# Side-chain swaps in a nanobody against a Caldilineaceae DNA-binding protein

The target is a DNA-binding protein from a Caldilineaceae bacterium, possibly just one domain of it.

Target sequence: MHAKLPIATLTTEEWIVPSQGELEQFFAELASKLISVQQAADASGFQPSHIRNLLVTQRLLGIKLGRDWWTTRDAVEMYVQSERRPGPKTD

The binder is a nanobody of 114 residues, numbered sequentially rather than by an antibody scheme.

Starting sequence: QVQLVETGGGLVQPGGSLRLSCTASGFTLNNNIVTWYRQAPGKQRELVAVIAVALGVTNYTDSVRGRFTISRDNTKNMVYLQMNSLKPEDTAVYYCNVYGDDSWGQGTQVTVSS

Predicted structure:
Amino acid sequence: MHAKLPIATLTTEEWIVPSQGELEQFFAELASKLISVQQAADASGFQPSHIRNLLVTQRLLGIKLGRDWWTTRDAVEMYVQSERRPGPKTD
Amino acid sequence: QVQLVETGGGLVQPGGSLRLSCTASGFTLNNNIVTWYRQAPGKQRELVAVIAVALGVTNYTDSVRGRFTISRDNTKNMVYLQMNSLKPEDTAVYYCNVYGDDSWGQGTQVTVSS
């Protein structure tokens, strides 16, 4: 299933793109890194609502696809590490 | 209404450089996936580069890999395409677009000619 592929998988002029394979490779790499809000909550010990708030306020790196937020395990780890060391005032 | 505007095109000699800008109004690019496409006369629109803006994940079509760099400036809500070592075959109208959005801007013309 290619739920994240652009409309280029349809037979319209807007999505007939000669380099579809590179976009597919991009999404495959992205998908291998993305985790859901629930997965981020499980990994961090935070509530899902807190994870969403961090994403909305851009304190946690992530992307929004449709109505759903996504982040990465690396982004969650970076955030958690910054919280454990209150000395740093930066992200 | 989401609006993307492409700027920075022009006429340049082979081997030259140009920096294209993709500017968004009315929404933030940071949480989106942004693509650059190009369309040469008589050809179909083709992917050039893609970025998941906040995450920095990128890819390029093979013909530009190593010569073009897609990047962002979140303080200006902009995405850039730095084009180095330009070749005549890079001549096209260049468009930026948010993945999943089916509206397109006017694009910016890049002409590489000696």

The target's site combines a hydrophobic helix face (Phe26, Phe27, Leu30), strands carrying Ile63, Lys64, Leu65 and Trp69, and neighboring loops. All structures and binding changes here are computational predictions, not observations. Every swap is in the binder, and each variant is compared with the template, the best design so far.

## p.Ile33Thr + p.Asp102Met

If these swaps are applied, predicted binding drops sharply. In CDR1, Ile33 packs against target Phe26 and Phe27, whereas the smaller, polar threonine only grazes target Ile63 and Leu65. CDR3 position 102 makes no lasting contact either way. Lost hydrophobic packing is a plausible cause, though neither swap is tested alone.

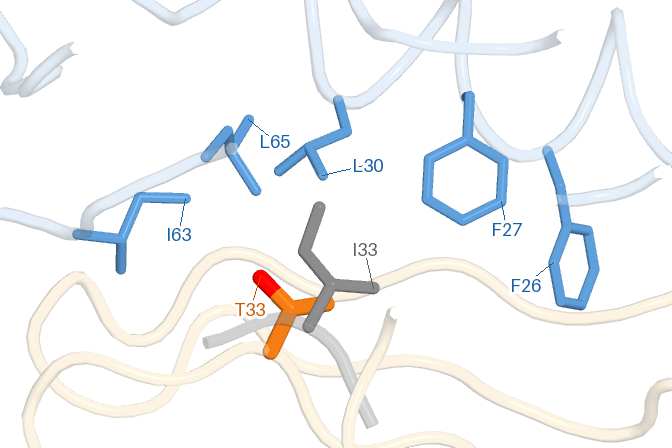
p.Ile33Thr beside target Phe26, Phe27, Ile63 and Leu65, with the old side chain gray, the new one orange and target residues blue. The close-ups each come from a single predicted structure, whose polar contacts are dashed; some don't hold up in repeat predictions, and the text doesn't count them.

## p.Leu55Lys

For this variant, predicted affinity is far lower than the template's. Leu55 in CDR2 nestles among target Leu61, Gly62, Ile63 and Thr72. With lysine, the model cannot place the binder reliably, perhaps because this largely nonpolar niche accommodates a charge poorly.

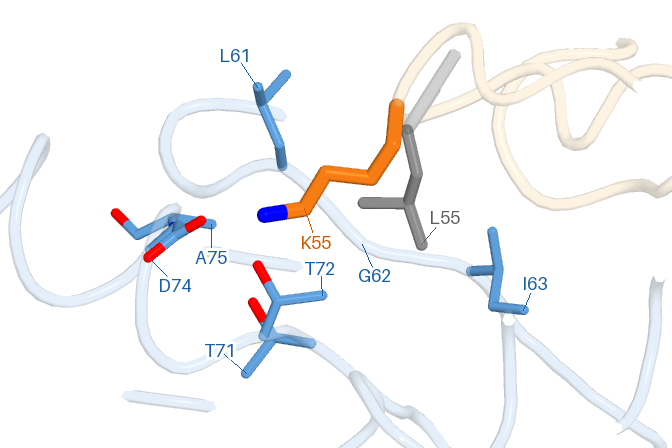
p.Leu55Lys, laid onto the template's pose, near target Leu61, Gly62, Ile63 and Thr72.

## p.Leu55Lys + p.Asn59Trp

Built from the template, this variant is predicted to be much the weaker binder. Asn59 in CDR2 hydrogen-bonds to the backbone of target Glu22 and lies against Phe26. Again no reliable pose emerges. Lys55 alone does that, so we learn only that tryptophan fails to rescue it.

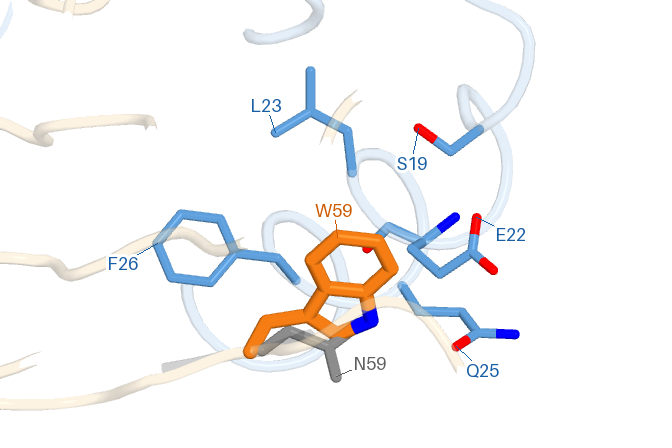
p.Asn59Trp, laid onto the template's pose, near target Glu22 and Phe26.

## p.Ile33Leu + p.Thr58Ser

This variant shows improved predicted binding and becomes the template. The pose shifts, and binder residue 33 moves from target Phe26 and Phe27 to Leu30, Ile63 and Leu65. In CDR2, Thr58 only brushes the target, but Ser58 makes a backbone hydrogen bond to target Lys33. Framework Tyr37 and Leu47 reach target Trp15, while binder Asn30 loses its bond to target Gln58. Leucine's different branching may help bridge helix and strand, but the gain belongs to the pair.

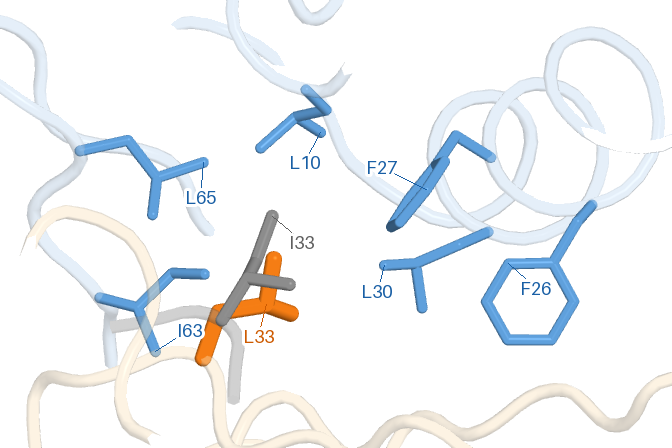
p.Ile33Leu among target Phe26, Phe27, Leu30, Ile63 and Leu65.

## p.Ala52Leu

With this swap, binding is expected to fall steeply. Both side chains at this CDR2 position touch target Ile63, but with leucine the pose shifts, and binder Asn31 loses its hydrogen bonds to target Gln58, Gly62 and Lys64. The added bulk probably levers CDR1 away from the strand.

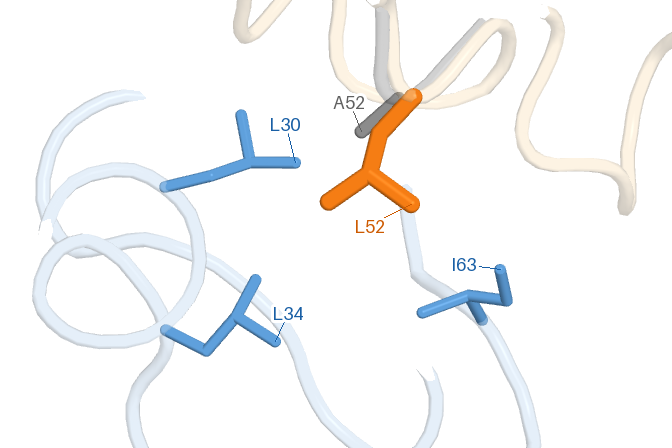
p.Ala52Leu beside target Leu30, Leu34 and Ile63.

## p.Leu55Gly

Predicted affinity here is far below the template's. Binder Leu55 now contacts target Thr71 as well as Leu61, Gly62, Ile63 and Thr72, and glycine leaves no dependable pose. Since glycine adds no charge, losing leucine's fit may be damaging enough by itself.

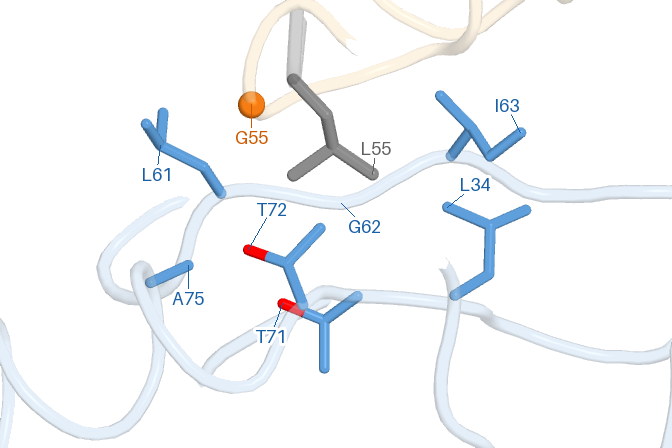
p.Leu55Gly, laid onto the template's pose, near target Leu61, Ile63, Thr71 and Thr72.

## p.Asn31Arg + p.Leu33Met

This variant is modelled as neither stronger nor weaker, and the template stays. In CDR1, Arg31 trades asparagine's hydrogen bonds to target Gln58 and Gly62 for one to the Val56 backbone and packing on Gln58. Its contact with target Trp69 and backbone pairing with Lys64 persist. Binder Met33 keeps target Leu30 and Leu65 but loses Ile63. Gains and losses may cancel.

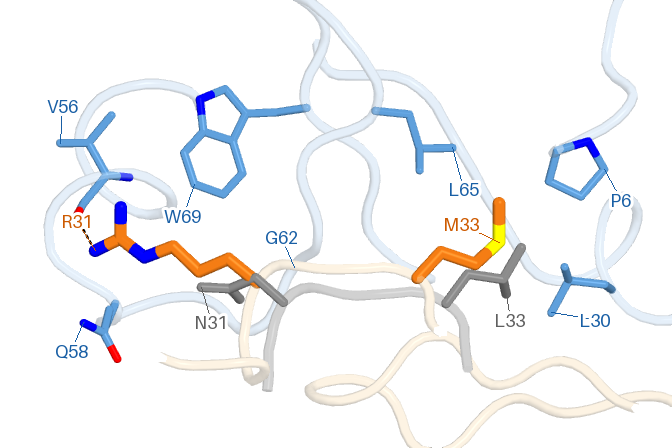
p.Asn31Arg + p.Leu33Met near target Leu30, Val56, Gln58, Leu65 and Trp69.

## p.Asn32Phe + p.Leu33Ile

This pair shows reduced predicted binding. Asn32 in CDR1 skims target Ile63, and phenylalanine finds no stable partner. As the pose shifts, binder Ile33 returns to target Phe26 and Phe27, keeping Leu65 but giving up Leu30 and Ile63. This fits a preference for leucine at 33, although Phe32 may contribute.

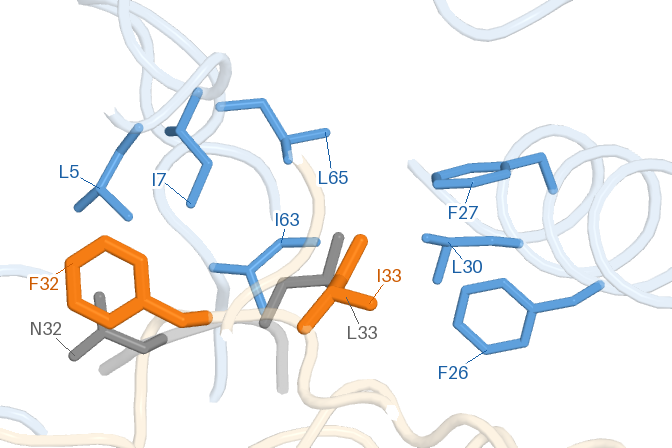
p.Asn32Phe + p.Leu33Ile near target Phe26, Phe27, Leu30, Ile63 and Leu65.

## p.Leu55Ile + p.Tyr99Trp

If both swaps are made, computed binding falls sharply. In the template, Leu55 fills its niche, and Tyr99 in CDR3 hydrogen-bonds to target Thr9 and rests on Leu10. The variant has no trustworthy pose. Isoleucine branches closer to the backbone, and tryptophan is larger and lacks the hydroxyl, so either could be responsible.

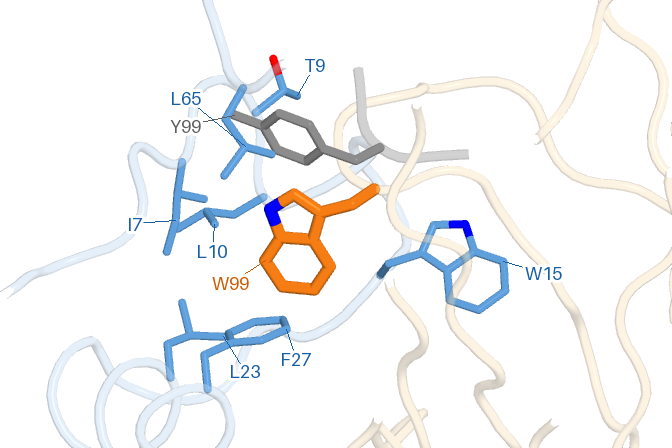
p.Tyr99Trp near target Thr9, Leu10 and Phe27.

## p.Asn31Thr + p.Asn32Thr

Predicted affinity is higher for this variant, which becomes the template. Binder Thr31 keeps the backbone pairing with target Lys64 and the contact with Trp69, but drops the bonds to Gln58 and Gly62. Residue 32 still only skims target Ile63. Elsewhere, binder Asn59 gains packing on target Glu29, and framework Thr61 on Phe26. The local contacts do not explain the gain, though threonine's liking for extended backbones might steady the pairing.

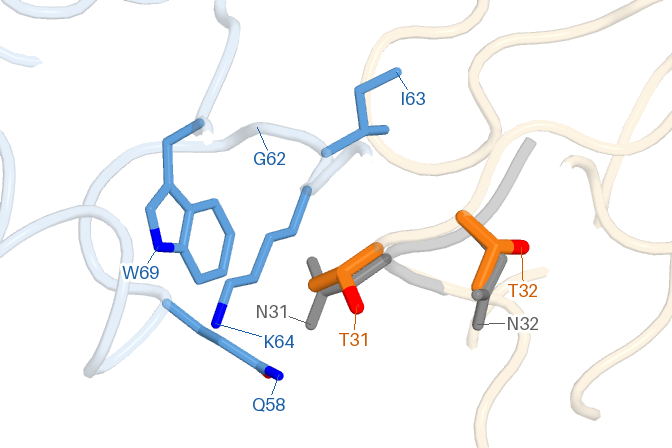
p.Asn31Thr + p.Asn32Thr beside target Gln58, Gly62, Ile63, Lys64 and Trp69.

## p.Thr32Ala + p.Leu55Trp

Made from the new template, this variant is predicted to bind far more weakly, and its pose is uncertain. Binder Thr32 has little target contact to lose, whereas Leu55 is closely surrounded. An indole too large for that niche is the likelier cause, though alanine is not cleared.

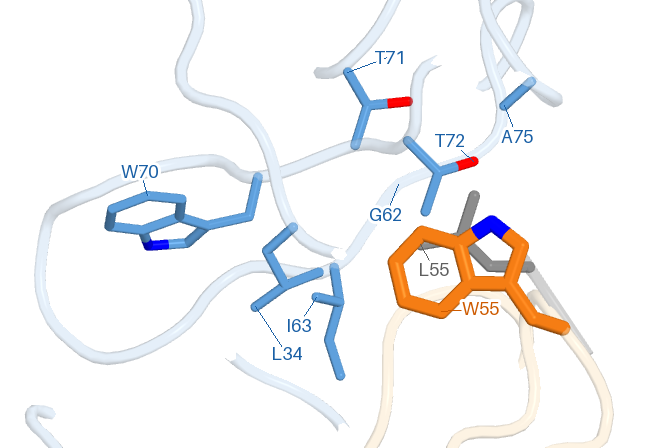
p.Leu55Trp among target Gly62, Ile63, Thr71 and Thr72.

## p.Ala52Asp + p.Asn59Ser

This variant shows greatly reduced predicted binding, with no credible pose. In the template, Ala52 touches target Ile63, while Asn59 bonds to the target's Phe26 backbone and lies against Glu29. Aspartate would bring bulk and charge to a snug nonpolar spot, and serine may be too short to replace asparagine.

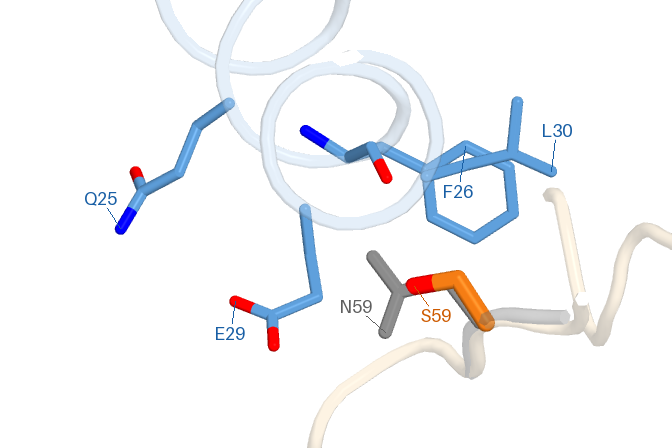
p.Asn59Ser, laid onto the template's pose, near target Phe26 and Glu29.

## p.Thr35Phe + p.Ser58Asp

With these swaps, binding is expected to stay about flat, so the template remains. In CDR1, Thr35 has no persistent target contact, while phenylalanine reaches target Leu10 and Phe27. Binder residue 58 stays marginal beside target Lys33, and Asn59 loses its packing on target Glu29. Added contact does not guarantee a predicted gain.

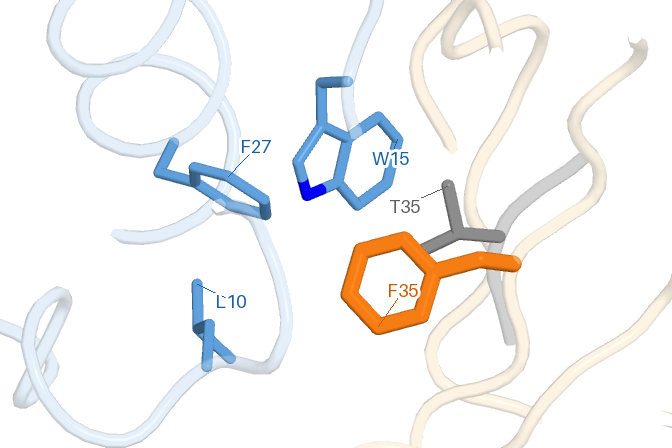
p.Thr35Phe beside target Leu10, Trp15 and Phe27.

## p.Val50Ala

Predicted affinity is higher, and this swap is carried forward. In CDR2, Val50 touches target Phe26 and Leu30, while alanine keeps only Phe26. Other packing disappears too, including binder Val57 on target Leu30. Those losses do not explain an improvement, but a smaller side chain may let the helix settle more comfortably.

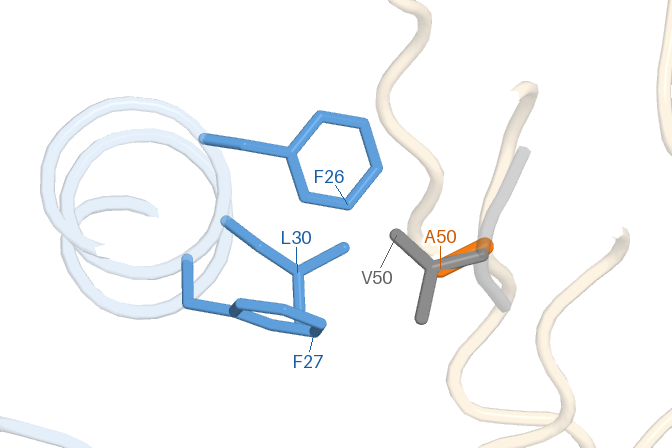
p.Val50Ala facing target Phe26, Phe27 and Leu30.

## p.Asn59Gln + p.Gly100Asn

This variant is modelled as about equal to the template, which is retained. Binder Gln59 preserves packing on target Phe26 and Leu30 and a hydrogen bond to Glu29, but loses the bond to the Phe26 backbone. In CDR3, Asn100 just brushes target Ala8, where glycine has no regular contact. The longer amide appears tolerated.

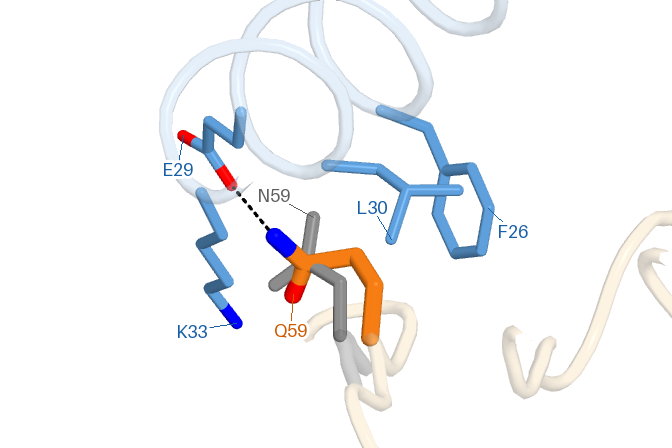
p.Asn59Gln beside target Phe26, Glu29, Leu30 and Lys33.

## p.Val53Lys + p.Ala54Asp

This pair shows much poorer predicted binding. Both CDR2 positions start with only light contacts around target Leu61, Gly62 and Ile63. Lys53 then has no regular partner, and Asp54 merely grazes target Leu61. Such small contact changes hardly explain the drop, though the new charges may disturb the loop that presents binder Leu55.

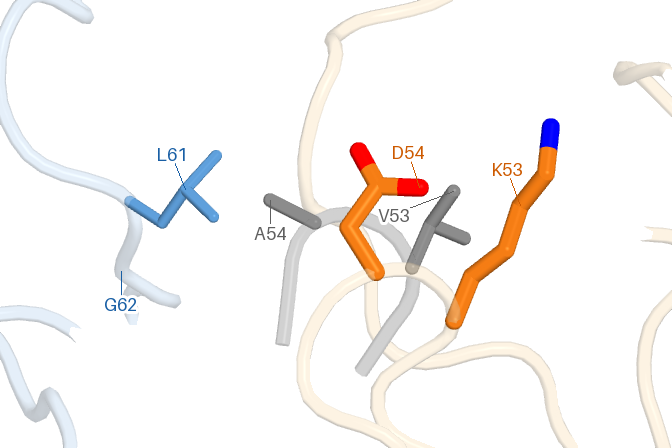
p.Val53Lys + p.Ala54Asp near target Leu61 and Gly62.

## The best design and what the target favors

The best design carries p.Asn31Thr + p.Asn32Thr + p.Ile33Leu + p.Val50Ala + p.Thr58Ser. It is predicted to bind far better than the start, with a confidently modelled interface.

Final sequence: QVQLVETGGGLVQPGGSLRLSCTASGFTLNTTLVTWYRQAPGKQRELVAAIAVALGVSNYTDSVRGRFTISRDNTKNMVYLQMNSLKPEDTAVYYCNVYGDDSWGQGTQVTVSS

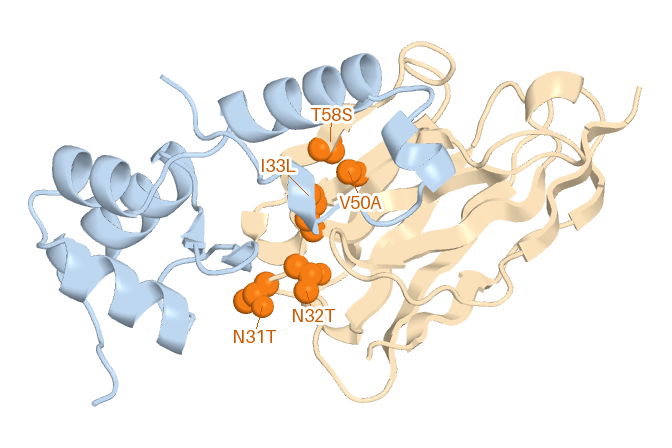
The final complex, with the target pale blue, the binder pale orange and side chains that differ from the start as orange spheres.

The predictions favor closely fitted nonpolar side chains at the center. Keep binder Leu55 in the niche formed by target Leu61, Gly62, Ile63, Thr71 and Thr72. Leucine at binder position 33 spans target Phe27, Leu30 and Leu65, while alanines at 50 and 52 suit target Phe26 and Ile63, respectively. Framework Leu47 and CDR3 Tyr99 add cover over target Phe27.

Around that center, the models favor neutral polar residues. Binder Thr31 pairs its backbone with target Lys64, Asn30 bonds to target Gln58, and Ser58 makes a backbone bond to target Lys33. An amide at binder position 59 reaches target Glu29.

The predictions argue against replacing Leu55 or enlarging Ala52. They also warn against threonine at 33 and charges at 52 to 54, although that evidence comes only from paired swaps.